# Nanobody substitutions against dihydroneopterin aldolase

Target, dihydroneopterin aldolase from an Alphaproteobacteria bacterium: MSNIHYPARLGVHRLRLTPHLGYGEAERAVPQAIEVSVDLYLPQLPEACARDDGAFLCYHQLADVIKEVAYAQPYALIEYMAMRICAAIDAWLEHHAPLAGVRDVRYCFHLAKVQAAVPDLLGGSSFTYSTLPQGVPQ

Starting nanobody, numbered sequentially rather than by an antibody scheme: EVQLVESGGGLVQAGGSLRLSCAASGSVFNIYAMGWYRQAPGKQRVVVASITSSGTIWYSNSVKGRFTISRDNAKNTVYLQMNSLKPEDTAVYYCWLVKDSTDHYWGQGTQVTVSS

All structures and effects described here were computed with a structural model and remain unverified by measurement.

## CDR3 at target K67 and T18

Round 1 tried S101->G in the binder's CDR3. The serine hydrogen-bonded to target K67 and, through its backbone, to target Y71. The binder bearing S101->G was predicted to engage the target about as tightly as the starting design, which remained the incumbent. Glycine kept the backbone bond and lost the one to K67, suggesting that the hydroxyl contributed little.

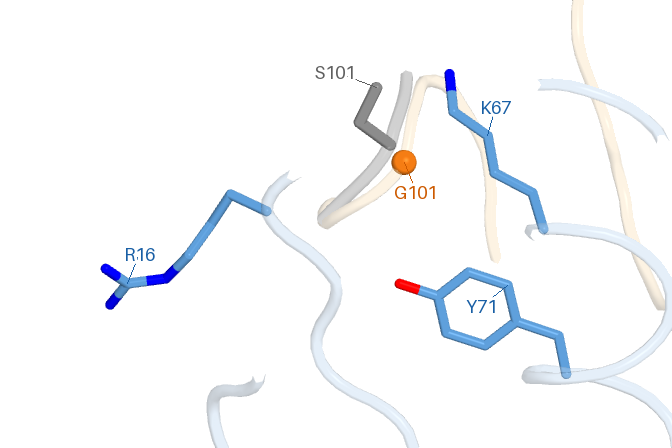
S101->G near target R16, K67 and Y71, with the old side chain in gray, the new in orange and target residues in blue. Each close-up shows one of several predicted models, with close polar atoms joined by dashes; the discussion ignores those that don't recur across predictions.

Round 2 made H104->N, replacing a CDR3 histidine that hydrogen-bonded to target T18, including its backbone, and lay against T18, P31 and Y71. The predicted effect on affinity was beneficial, and the variant became the incumbent. Asparagine kept only a hydrogen bond to T18 and contact with P31. Elsewhere, binder Q44 left target A29, and binder S50 and T102 lost bonds to target A72 and T18, respectively. A compact amide may have fitted better than a ring, but the contacts did not explain the gain.

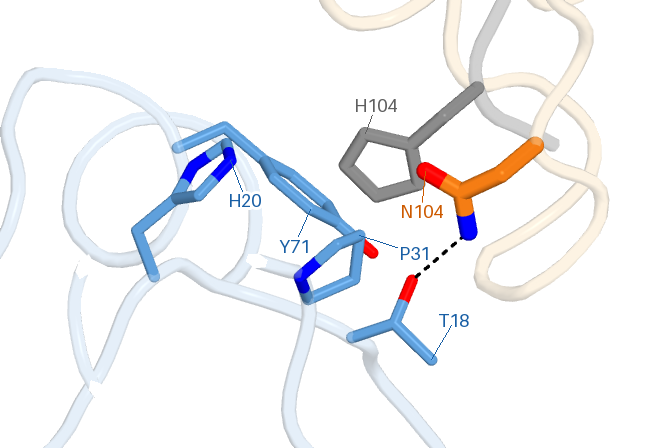
H104->N with target T18, H20, P31 and Y71.

Round 3 applied N104->D to that asparagine, which bonded to target T18 and touched P31. I read the prediction as a large loss for binding, and N104 stayed. The model could no longer place the binder reliably. Aspartate has nearly the same shape but is charged and cannot donate a side-chain hydrogen bond, so the site probably needed a neutral group or a donor.

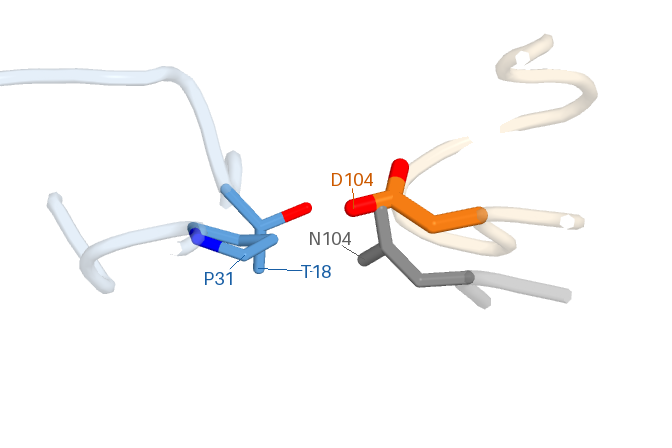
N104->D with target T18 and P31.

## CDR1, CDR2 and CDR3 around the Y71 helix

Round 4 concerned W58->Y in CDR2, where tryptophan rested against the target loop residues Q73 and P74. Predicted binding worsened sharply, and the substitution was dropped. No dependable arrangement of the complex emerged. Proline stacks well on aromatic faces, and tyrosine's smaller ring may have covered too little of this loop.

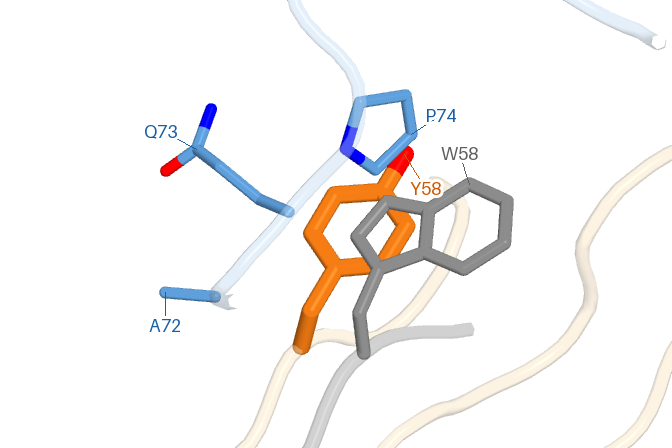
W58->Y with target A72, Q73 and P74.

Round 5 modeled T56->I, at a CDR2 threonine that hydrogen-bonded to target E68 and touched A72. It appeared to impair predicted binding, so T56 was retained. Isoleucine leaned on E68 without bonding to it and lost A72. Putting hydrocarbon in place of a hydroxyl beside a carboxylate was the likely cost.

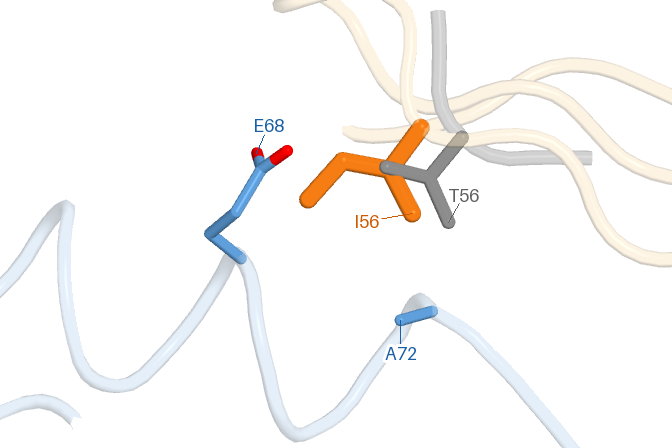
T56->I with target E68 and A72.

Round 6 combined Y32->M and A33->P in CDR1. The tyrosine hydrogen-bonded to target K67 and lay against K67 and Y71, while the alanine only grazed Y71. This binder was predicted to engage the target far less tightly than the incumbent and was set aside. Its position on the target became uncertain. Proline may have distorted the backbone at the base of the loop, although neither substitution was tested alone.

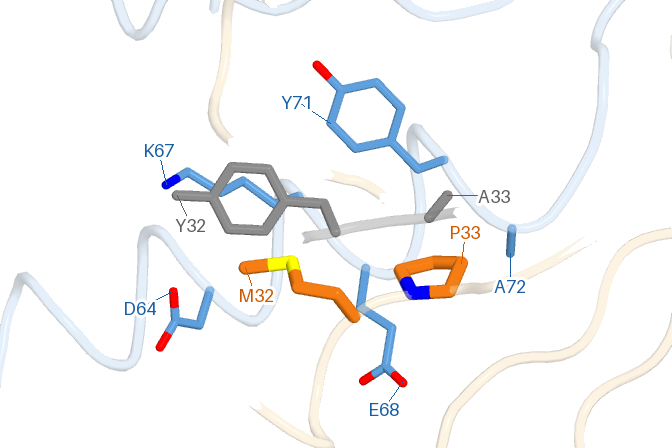
Y32->M and A33->P with target D64, K67, E68, Y71 and A72.

Round 7 tried V98->I, enlarging a CDR3 valine that sat against target Y71. The computed effect on affinity was detrimental, and valine stayed. Isoleucine still touched Y71, but binder Y32 no longer did. The extra carbon may have crowded the side chains sharing that ring.

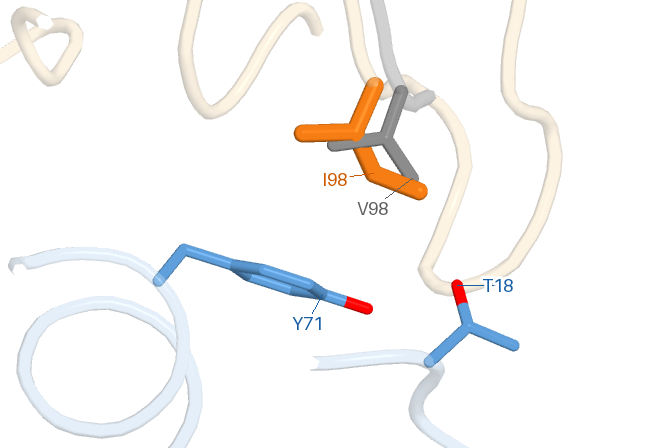
V98->I with target T18 and Y71.

Round 8 made T52->I in CDR2. The threonine hydrogen-bonded to target E68 and fitted against E68 and A72. As I read the model, this was a large loss for binding, and it was not kept. The binder found no reliable placement. Isoleucine preserves threonine's branching but adds bulk and removes the hydroxyl, either of which could have mattered so close to the helix.

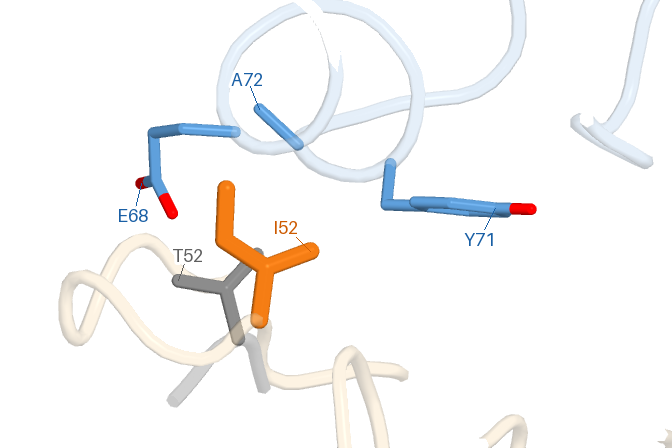
T52->I, laid onto the earlier design's pose, with target E68, Y71 and A72.

Round 9 paired T52->M with W96->Y. Binder T52 bonded to target E68 and touched A72, while W96 in CDR3 lay against target H20. Predicted binding fell steeply, leaving the incumbent unchanged. The model could not settle on a complex. Losing the hydroxyl at 52 might have been enough, given round 8, so the effect of the smaller ring at 96 remained unknown.

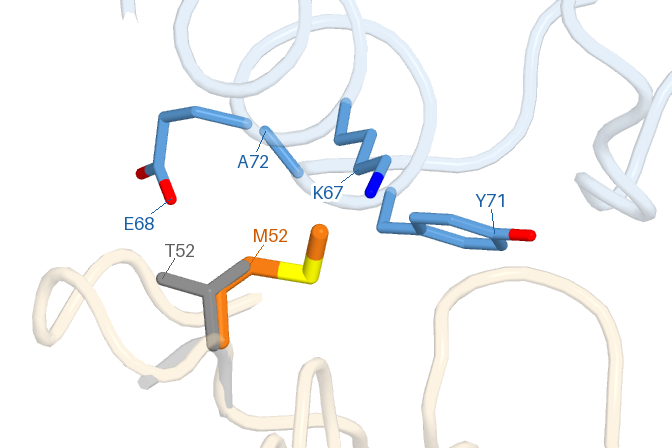
T52->M, laid onto the earlier design's pose, with target K67, E68, Y71 and A72.

## The R16–T18 stretch and E68

Round 10 modeled V98->T with T102->R in CDR3. The valine contacted target Y71, and the threonine lay along target R16, L17 and T18. The pair appeared to impair predicted binding severely and was discarded. No trustworthy binding geometry resulted. Threonine would bring polarity to an aromatic contact, and arginine would bring bulk and like charge near R16, but the blame could not be divided.

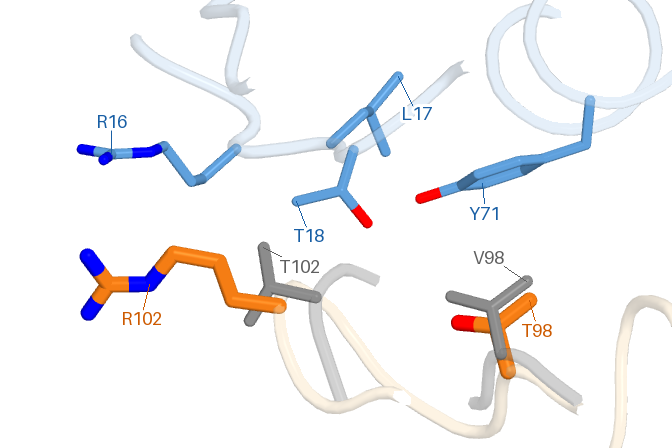
T102->R and V98->T, laid onto the earlier design's pose, with target R16, L17, T18 and Y71.

Round 11 tried S54->G, removing a CDR2 side chain that hydrogen-bonded to target E68. The binder bearing it was predicted to engage the target more tightly than the incumbent and took its place. Glycine bonded to E68 through its backbone, while binder Y37 lost its packing against target H20. Glycine's flexibility may have eased the turn and offered its backbone NH to the carboxylate.

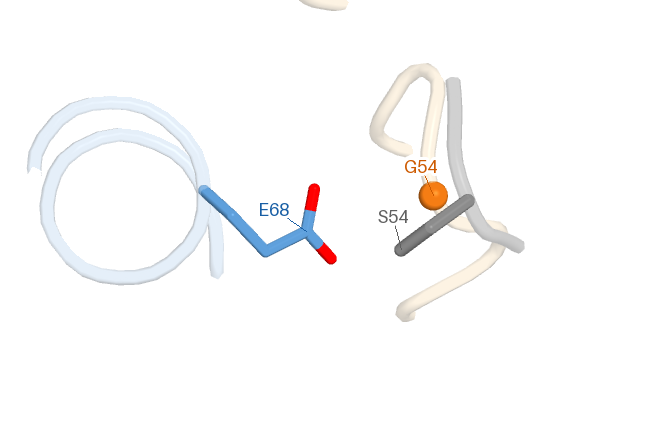
S54->G with target E68.

Round 12 combined G54->A and S101->L. In the incumbent, both bonded through their backbones, G54 to target E68 and S101 to target Y71. Essentially no effect on affinity was expected, and neither was carried forward. Alanine touched E68 without the hydrogen bond, and leucine made no persistent target contact. Both positions seemed tolerant here, though opposing effects could have canceled.

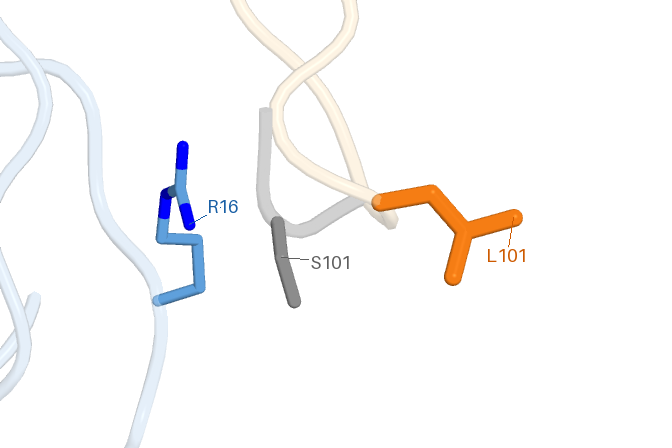
S101->L with target R16.

Round 13 made T102->V, at the threonine lying along target R16, L17 and T18. I took the prediction as a non-event for binding, and T102 stayed. Valine, which has nearly the same shape, touched the same residues. Shape therefore seemed to matter more than the hydroxyl.

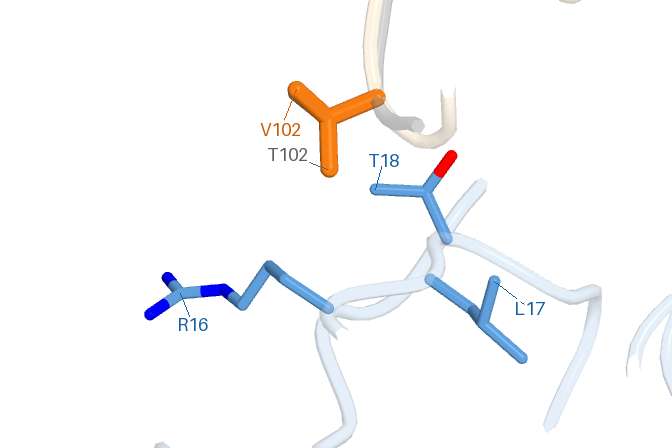
T102->V with target R16, L17 and T18.

## The loops facing K67, E68 and Y71

Round 14 brought together F29->S and Y32->N in CDR1. Binder F29 had no lasting target contact, whereas Y32 bonded to target K67 and lay against K67 and Y71. Predicted binding improved, and this variant became the incumbent. S29 made no stable contact either, and N32 kept only Y71. Binder S101 regained its hydrogen bond to K67, while binder V47 lost a backbone bond with target A29. The smaller N32 may have freed K67, or S29 may have reshaped the loop, so neither could take the credit alone.

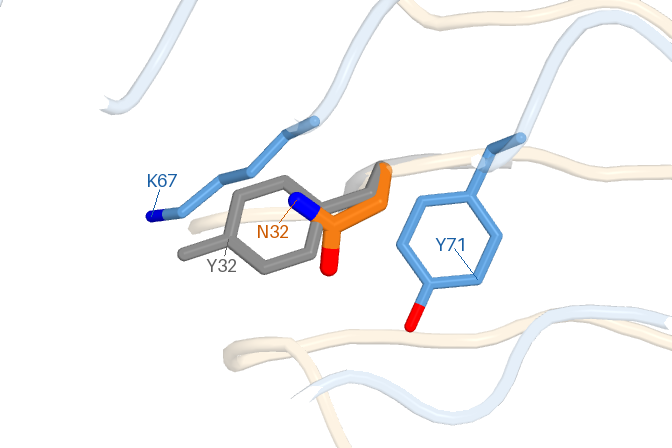
Y32->N with target K67 and Y71.

Round 15 modeled V98->I with T102->L, at the valine against target Y71 and the threonine along target R16, L17 and T18. The combination appeared to impair predicted binding greatly and was not adopted. I98 still touched Y71, but L102 reached only R16 and L17, and binder V46 lost target A29. V98->I had been unfavorable alone in an earlier design, and leucine's different branching may have added to the cost.

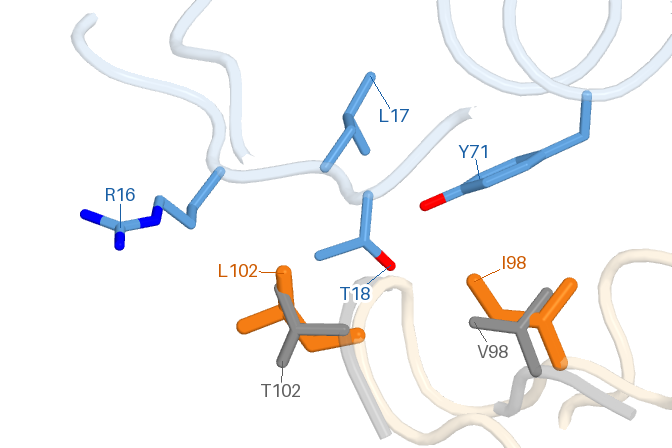
T102->L and V98->I with target R16, L17, T18 and Y71.

Round 16 paired T56->M with S101->L. The threonine bonded to target E68 and touched A72, and the serine bonded to target K67 and, by its backbone, Y71. This binder was predicted to engage the target far less tightly than the incumbent, which stood. M56 touched E68 and A72 without a hydrogen bond. L101 kept the backbone bond and lay against target L17 and K67. Binder S53 gained a bond to E68, but binder T52 lost its packing there and V46 left target A29. Rounds 5 and 12 made the missing hydroxyl at 56 the likelier cause, though leucine may also have cost something in this design.

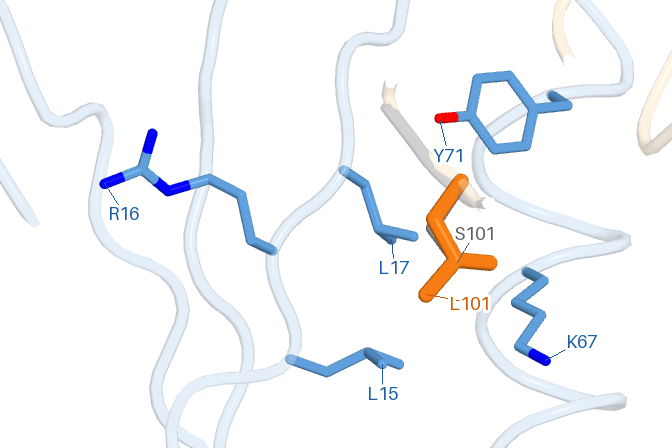
S101->L with target L15, R16, L17, K67 and Y71.

Round 17 tried N32->D, at the CDR1 asparagine touching target Y71. The predicted effect on affinity was negligible, so N32 stayed. Aspartate kept Y71 and formed a salt bridge with target K67. Stripping water from the two charges may have cost about as much as their pairing returned.

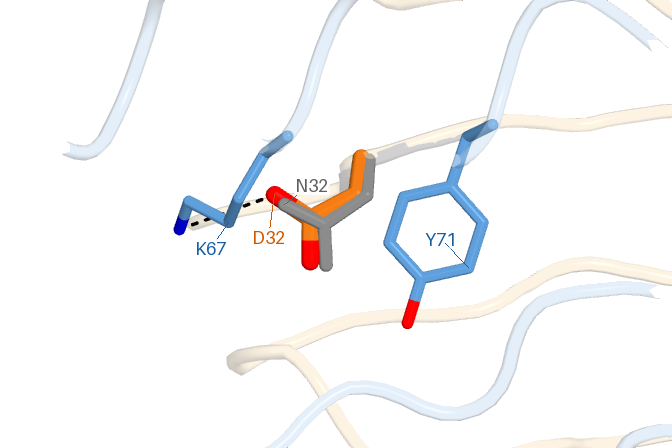
N32->D with target K67 and Y71.

Round 18 made T52->K, where threonine bonded to target E68 and now fitted against E68 and Y71. I read the prediction as a large loss for binding, and T52 was retained. The model gave no credible placement of the binder. Although lysine could in principle pair with E68, it fared like the other replacements here, suggesting a tight space suited to a short hydroxyl side chain.

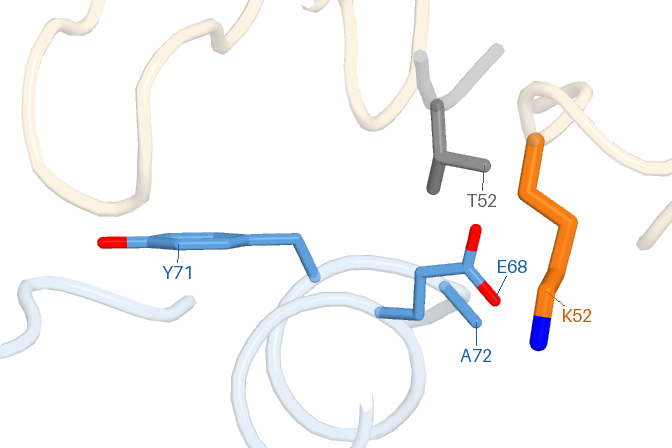
T52->K with target E68, Y71 and A72.

## The interface as a whole

The best design came from round 14 and carried F29->S, Y32->N, S54->G and H104->N. It was predicted to bind far better than the start, with a confidently modeled interface.

Its sequence: EVQLVESGGGLVQAGGSLRLSCAASGSVSNINAMGWYRQAPGKQRVVVASITSGGTIWYSNSVKGRFTISRDNAKNTVYLQMNSLKPEDTAVYYCWLVKDSTDNYWGQGTQVTVSS

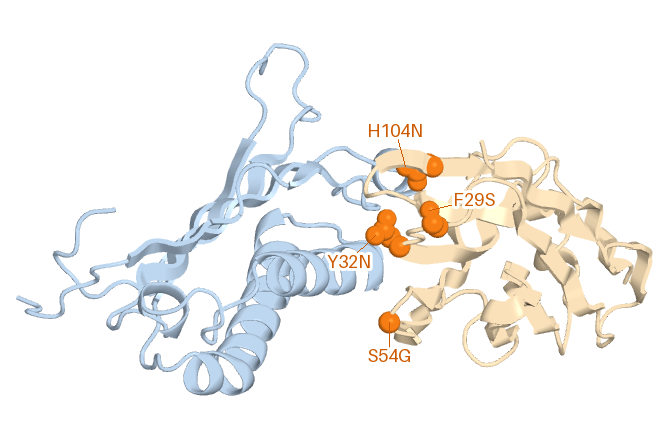
The whole final complex, with the target in pale blue, the binder in pale orange and side chains that differ from the start as orange spheres.

The predictions favored compact, neutral hydrogen-bond donors around target E68: threonines at binder 52 and 56, with glycine's backbone at 54. Target Y71 was best served by valine at binder 98, alongside asparagine or aspartate at 32, while the side chain at 101 was more forgiving. Along target R16–T18, the model favored a small branched residue at binder 102, either threonine or valine, and neutral asparagine at 104. Target Q73 and P74 favored the broad ring of binder W58.

Binder W96 and framework Y37 and V47 met target H20, while framework Q44, V46 and W106 met target A26, A29 and P31, respectively. None of these was varied alone, so their requirements remained open.

The predictions argued against larger side chains lacking a hydroxyl at 52 and 56, extra bulk at 98, a smaller ring at 58 and negative charge at 104. Every predicted gain came with smaller side chains, and an added salt bridge brought no clear benefit.